Target, a Pseudomonas response regulator (possibly one domain of it): MHALKILLLEHNPYQLLAMHQQLNACGIYQVMTAEDTAQAADLMARRGSPDILICDLLPDDEARLAWLRQLSEQRAFYALIVHGNSHRAQLEQATRQARQLGIQALGFLQKPSSPPALRKLLEFYKAVSLLLPVAIEPHHYGELQSPSASLCLPNFPS

Starting minibinder: MSEEERRRLEKLEKKIRKAIKILKKRIKALDDEEDEDVEGIKKNGKYLVNKNKKRKKKVEKKLAQ

Here is the predicted structure of the unmutated complex.
Amino acid sequence: MHALKILLLEHNPYQLLAMHQQLNACGIYQVMTAEDTAQAADLMARRGSPDILICDLLPDDEARLAWLRQLSEQRAFYALIVHGNSHRAQLEQATRQARQLGIQALGFLQKPSSPPALRKLLEFYKAVSLLLPVAIEPHHYGELQSPSASLCLPNFPS
Amino acid sequence: MSEEERRRLEKLEKKIRKAIKILKKRIKALDDEEDEDVEGIKKNGKYLVNKNKKRKKKVEKKLAQ
């Protein structure tokens, strides 16, 4: 059984630890943590693409949406869970915006989250993972530059 | 389309059908729960089902060509 690889992006170190512990309670132990987008990008480039990126997202945050879209197109991560303090309707709107950009957003969790709610979203990933282009070749030796160098605008050649 | 490409599309269609089945089963299991968060989670599950139904139609169209 493959354990899920999850990257947590959270600027508050206490909330980062709390979410890490909730993932452990769900049986997820391959957890990477980042306090900012630079750390997150570095981890994804150096340690490979996580199955799921968990981060906050506000509606109409154009910079964060563009960053997530670029990473998603590069396959730096495969799925997104939005996790934040915003009202449920705002988290839902942000999730829809990510989806409109082609990002595989599984859903959202309002802080404070719980292991049961988190587990339910993780169960959706198990179904979606059947559809990943799973073995995008183990190009492990030259893989690091592939996310940027292999980026091709999806609509450009068509 | 080559025979190899046709086989790849057939495998993909099978995987999409399986994914939809699993998602629907998990959404149905949530119907027995009256938790406040369940409605949001069900909504996200239904989104994933619809997205994969669209993928399935696209693959079926290619296979029919």

The binder's two helices meet a largely hydrophobic helical face of the target around Phe124, Ala127 and Leu131, with Lys120 and Glu123 alongside. Arg88, Glu92, Arg99 and a nearby loop extend the site. Below, residues numbered up to 65 are the binder's, and higher ones are the target's. Every structure and outcome is computed, and none comes from a laboratory measurement.

Problem: In the first helix, Arg26 lies against Phe124 and forms a salt bridge with Glu123. Going by the prediction, would I regret ordering arginine 26 to glutamate?

Solution: No, predicted binding improves, and this variant becomes the current lead. The binder shifts, and Glu26 gains a salt bridge and a backbone hydrogen bond with Lys120, which loses Glu33 as a partner. This pairing apparently outweighs the like charge of nearby Glu123.

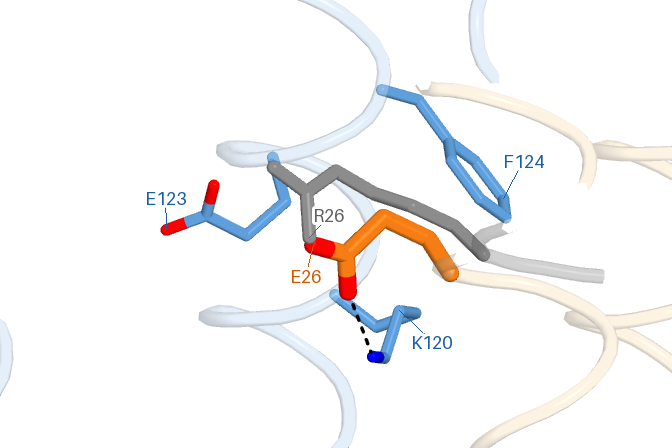
Arginine 26 to glutamate beside Lys120, Glu123 and Phe124, with the old side chain gray, the new one orange and target residues blue. Only one of the repeated predictions is pictured each time, with dashes for its possible hydrogen bonds; only those that persist from model to model count as bonds in the text.

Problem: Glu36, in the binder's loop, only grazes Arg88. Which way does predicted binding move with glutamate 36 to alanine?

Solution: Sharply downward. Ala36 has no stable contact, the binder shifts, and Lys51 loses its hydrogen bond to Gln104. So light a contact hardly explains the drop, though attraction to Arg88 may help position the loop.

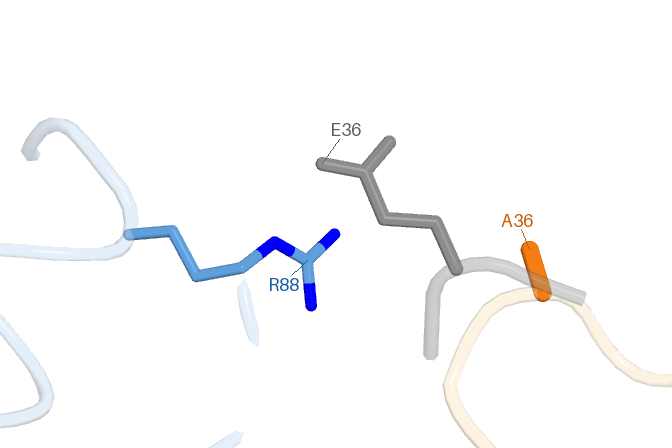
Glutamate 36 to alanine, near Arg88.

Problem: In the first helix, Lys11 has no steady partner, while Ala19 brushes Ala127, Leu130 and Leu131. Do lysine 11 to valine and alanine 19 to threonine together give a stronger predicted binder?

Solution: Yes, and both swaps enter the lead. Thr19 nestles against Ala127, Val128 and Leu131 and hydrogen bonds to the Ala127 backbone. Val11 makes no lasting contact, so threonine is the likelier contributor, though this variant cannot separate them.

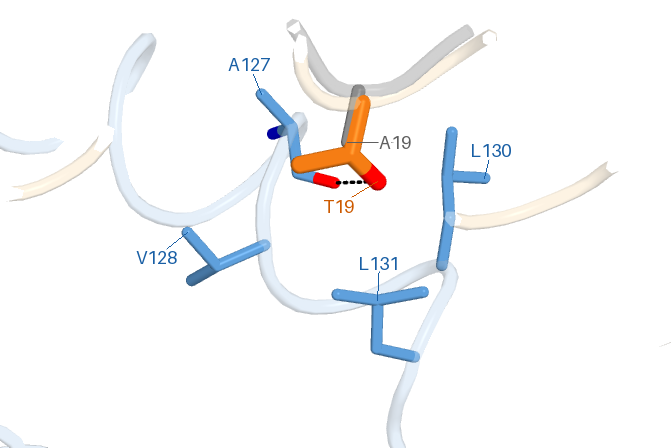
Alanine 19 to threonine, among Ala127, Val128, Leu130 and Leu131.

Problem: Leu30 rests on Lys120. In the second helix, Lys43 pairs with Glu92, Asn44 hydrogen bonds to Arg99, and Leu48 covers Phe124 and Val128. Should I expect to regret combining leucine 30 to valine, lysine 43 to methionine, asparagine 44 to lysine and leucine 48 to phenylalanine?

Solution: Probably; predicted binding gets far worse, with no reliable placement of the binder. Losing a salt bridge, putting lysine near Arg99 and resizing both leucines could each contribute.

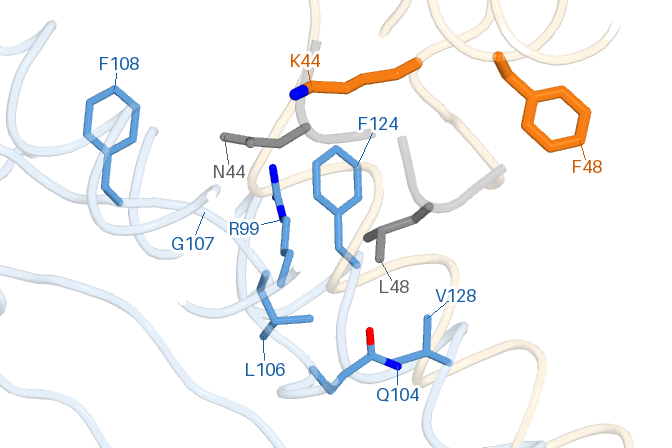
Leucine 48 to phenylalanine and asparagine 44 to lysine, overlaid on the earlier pose near Arg99, Leu106, Phe124 and Val128.

Problem: Lys51, in the second helix, hydrogen bonds to Gln104. In which direction does lysine 51 to phenylalanine take modelled binding?

Solution: Downward. The ring meets Phe156 instead, and Ile41 picks up Leu121, but these hydrophobic contacts seemingly fail to repay the lost polar one.

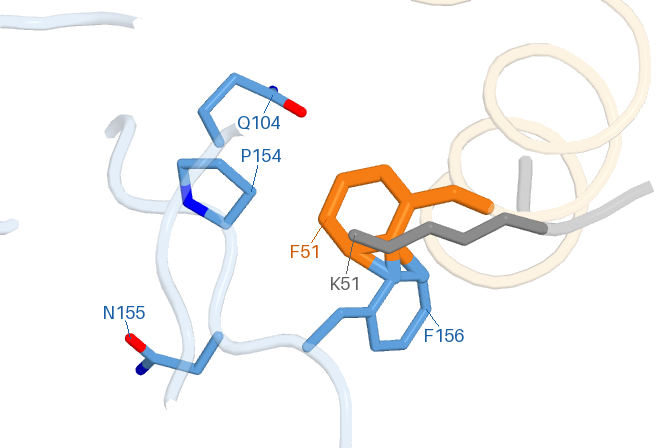
Lysine 51 to phenylalanine, with Gln104 and Phe156.

Problem: Thr19 bonds to the Ala127 backbone and fits against Val128 and Leu131. Is the threonine 19 to isoleucine variant predicted to bind more strongly?

Solution: No, it is predicted to be much weaker, and its position becomes uncertain. Isoleucine lacks the hydroxyl and is larger, probably too large this close to the target helix.

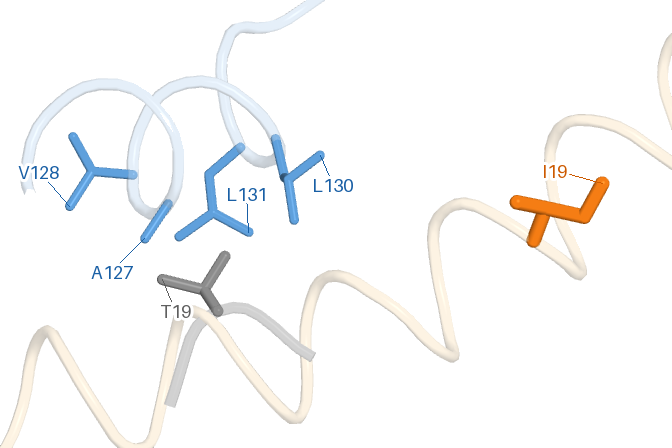
Threonine 19 to isoleucine, overlaid on the earlier pose by Ala127, Val128 and Leu131.

Problem: Leu23 in the first helix touches Phe124 and Ala127, and Tyr47 in the second leans on Arg99. Are leucine 23 to glutamate and tyrosine 47 to phenylalanine a pair I'd regret, as modelled?

Solution: Probably; modelled binding falls steeply, and no convincing arrangement emerges. Burying a charge on the hydrophobic face is the likelier cause, but losing the tyrosine hydroxyl may also matter.

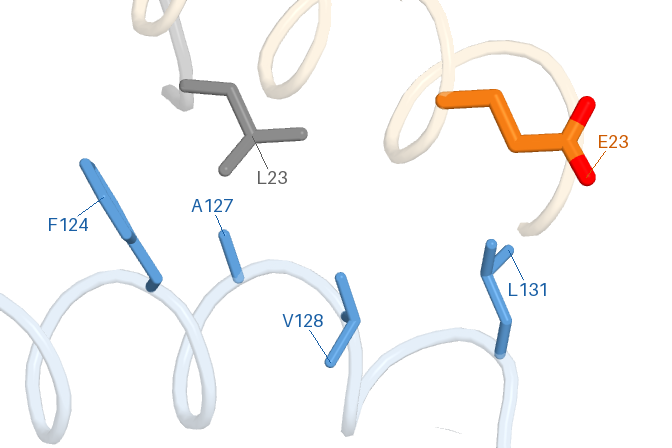
Leucine 23 to glutamate, overlaid on the earlier pose near Phe124 and Ala127.

Problem: The lead holds Thr19 against Ala127, Val128 and Leu131. Where does predicted binding go with threonine 19 to alanine, keeping Val11?

Solution: Downward. Ala19 only skims Ala127 and Leu130, and the hydrogen bond is gone. This isolates threonine's benefit and suggests that alanine underfills the space.

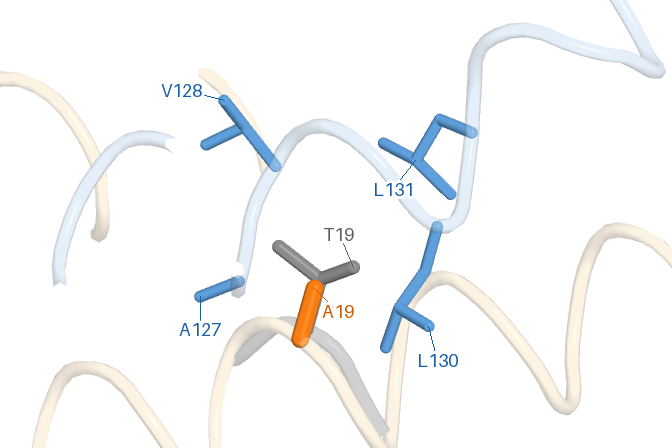
Threonine 19 to alanine, beside Ala127, Val128, Leu130 and Leu131.

Problem: Leu30, in the first helix, lies along Lys120. Does leucine 30 to glutamine make a stronger binder in the model?

Solution: No, a far weaker one by prediction, with no dependable pose. Lysine has a long hydrocarbon stem, which leucine probably covers better than a polar amide can.

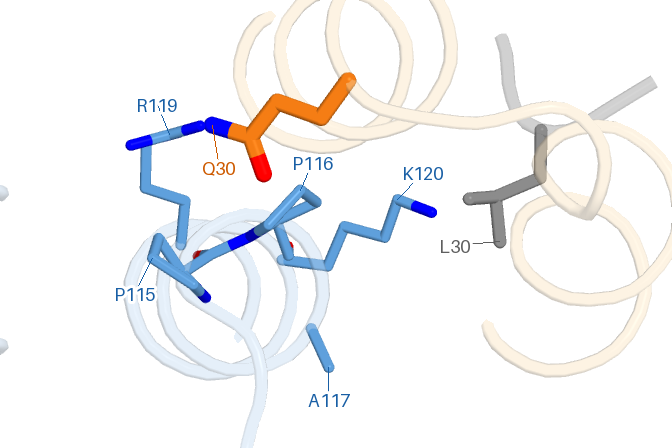
Leucine 30 to glutamine, overlaid on the earlier pose near Ala117 and Lys120.

Problem: Asn44 hydrogen bonds to Arg99 and touches the target loop at Leu106 and Gly107. Would the prediction make me regret asparagine 44 to serine?

Solution: No, predicted binding improves, and Ser44 joins the lead. It keeps the Arg99 bond and adds one to the Leu106 backbone, while Asp37 reaches Ala117. A smaller polar side chain may let the helix settle more comfortably.

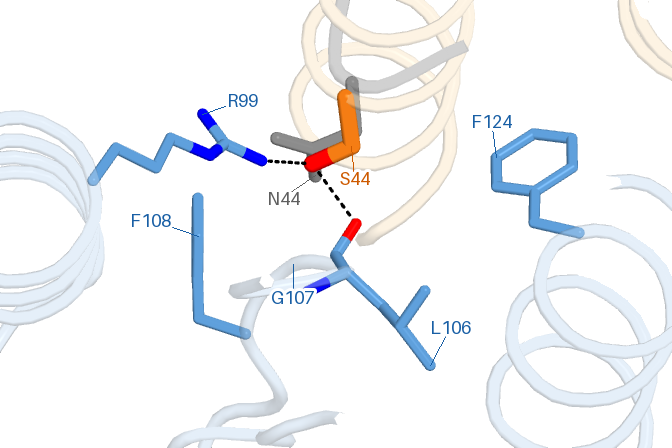
Asparagine 44 to serine, with Arg99, Leu106 and Gly107.

Problem: Leu48 sits against Phe124. What is the direction of any predicted change in binding for leucine 48 to valine?

Solution: Steeply downward, and the binder can no longer be placed with confidence. Valine is shorter and less suited to helices, so it may miss the ring or unsettle the second helix.

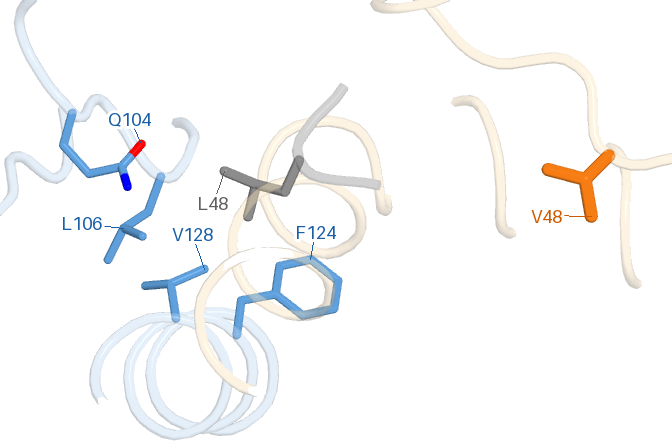
Leucine 48 to valine, overlaid on the earlier pose near Phe124 and Val128.

Problem: Thr19 bonds to Ala127, Ile27 touches Phe124, Gly40 grazes Phe108, and Lys43 pairs with Glu92. Is predicted binding stronger with threonine 19 to valine, isoleucine 27 to valine, glycine 40 to serine and lysine 43 to arginine?

Solution: No, it is predicted to bind about as well, so the lead stays. Val19 spreads across Ala127, Val128, Leu130 and Leu131, Val27 retains Phe124, Ser40 meets Phe108, and Arg43 keeps the salt bridge. The pose shifts, and Ser44 releases Arg99. Valine matches threonine's shape, so size may matter more than the hydroxyl, though the other swaps could mask a cost.

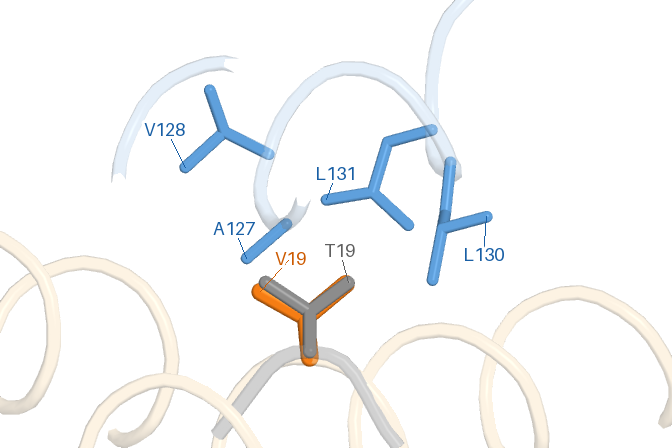
Threonine 19 to valine, against Ala127, Val128, Leu130 and Leu131.

Problem: Ile16 touches Leu131, Ile22 touches Ala127, Ile41 meets Ala117, Lys120 and Phe124, and Lys51 bonds to Gln104. Should I expect regret from isoleucine 16 to leucine, isoleucine 22 to leucine, isoleucine 41 to leucine and lysine 51 to phenylalanine together?

Solution: No, modelled binding improves, and all four swaps carry forward. Leu16 and Leu22 keep the same partners, Leu41 trades Phe124 for Leu121, Phe51 has no steady contact, and Ser44 loses its hydrogen bonds. Since Phe51 hurt on its own, the leucines probably supply the gain, perhaps through fit or helix stability, but none is isolated.

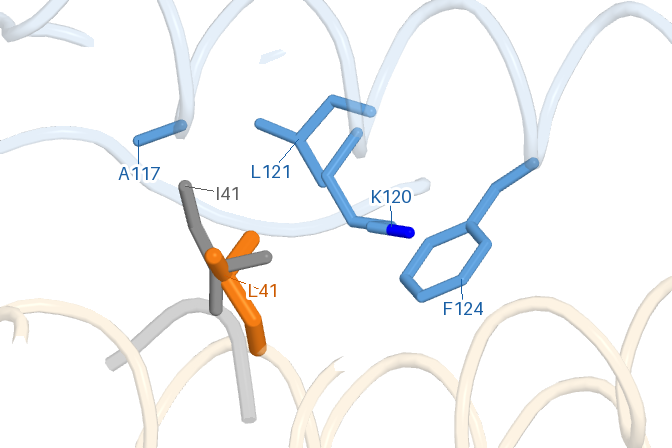
Isoleucine 41 to leucine, among Ala117, Lys120, Leu121 and Phe124.

Problem: Glu5 has no steady partner, Glu26 and Leu30 engage Lys120, and Glu36 now forms a salt bridge with Arg88. Which way does predicted binding go with glutamate 5 to arginine, glutamate 26 to aspartate, leucine 30 to phenylalanine and glutamate 36 to arginine?

Solution: Downward. Arg5 stays unengaged, Phe30 touches Lys120 and Phe124, and Arg36 finds backbone hydrogen bonds. However, the shorter Asp26 loses Lys120 while remaining near Glu123, and the salt bridges to Arg88 vanish, including Asp37's. Those losses plausibly dominate, although Glu33 regains Lys120.

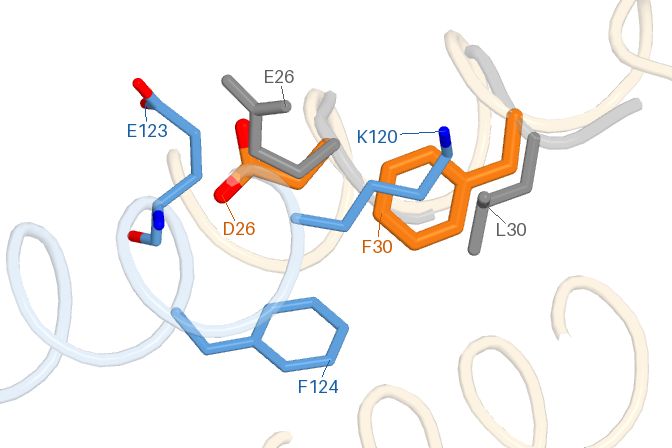
Glutamate 26 to aspartate and leucine 30 to phenylalanine, near Lys120, Glu123 and Phe124.

Problem: Arg8 and Leu9 make no steady contact, Lys18 rests on Leu130, and Thr19 bonds to Ala127. Do arginine 8 to phenylalanine, leucine 9 to proline, lysine 18 to leucine and threonine 19 to aspartate strengthen predicted binding?

Solution: No, predicted binding is far weaker. The binder shifts, Pro9 meets Tyr141, Phe8 and Leu18 hold nothing, and Asp19 keeps only a touch on Ala127. A helix-breaking proline and a charge on the hydrophobic face are both suspects.

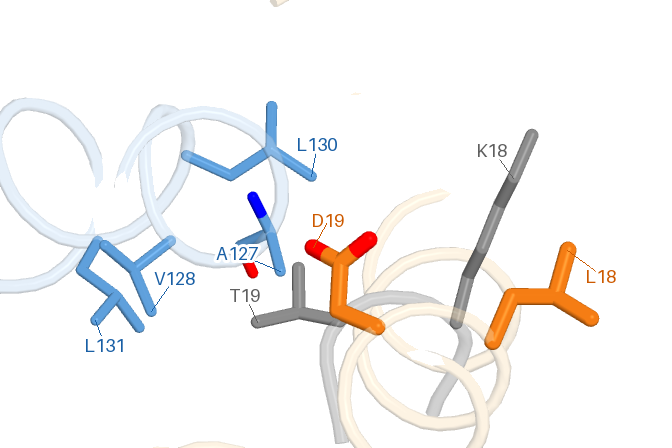
Threonine 19 to aspartate and lysine 18 to leucine, by Ala127, Leu130 and Leu131.

Problem: Gly45, in the second helix, just brushes Phe124. Is glycine 45 to serine an order I'd be expected to regret?

Solution: Probably; predicted binding gets worse. Ser45 presses on Phe124 and the loop gains contacts, but Asp37 leaves Ala117 and Tyr47 leaves Arg99. Even a small side chain may nudge this helix out of place.

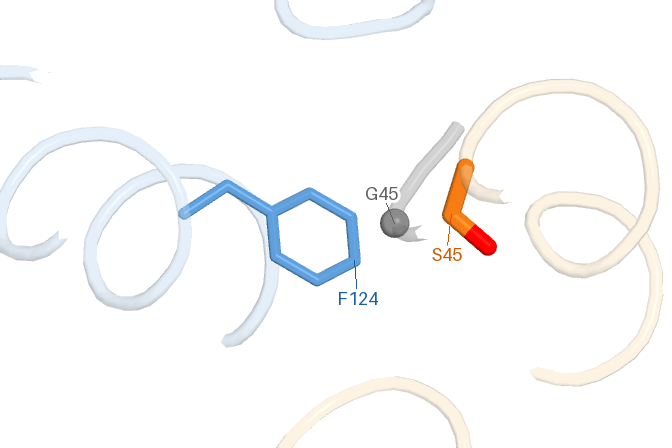
Glycine 45 to serine, beside Phe124.

The best design overall carries Val11, Leu16, Thr19, Leu22, Glu26, Leu41, Ser44 and Phe51. Its interface is confidently modelled, and it is predicted to bind far better than the start.

Final sequence: MSEEERRRLEVLEKKLRKTIKLLKKEIKALDDEEDEDVEGLKKSGKYLVNFNKKRKKKVEKKLAQ

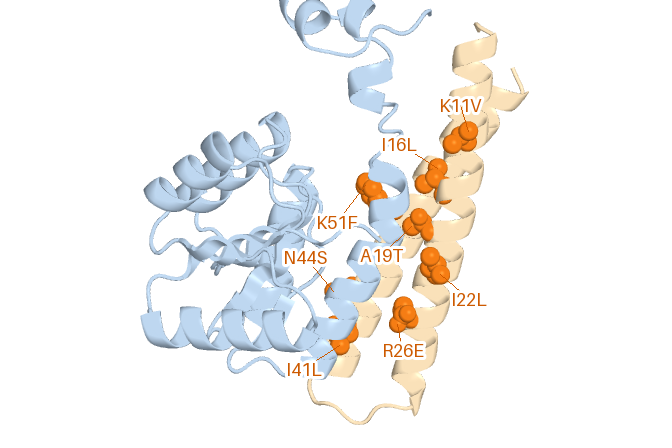
The final complex, with the target pale blue, the binder pale orange and side chains that differ from the start as orange spheres.

The predictions favor close hydrophobic coverage of the target's helical face: Leu23, Ile27 and Leu48 around Phe124, Leu30 and Leu41 along Lys120, Leu22 on Ala127 and Leu16 on Leu131. Position 19 suits a compact branched residue, with threonine best supported. Position 45 prefers glycine to serine, and position 44 prefers serine to asparagine, although serine's hydrogen bonds do not persist.

Around that core, the predictions favor complementary charges: Glu26 for Lys120, Glu36 and Asp37 for Arg88, and a positive side chain at 43 for Glu92. They argue against isoleucine or alanine at 19, glutamine at 30, alanine at 36, valine at 48 and phenylalanine at 51 as a lone swap. Less certainly, since these come only in combinations, they discourage charges at 19 or 23 and proline in the first helix.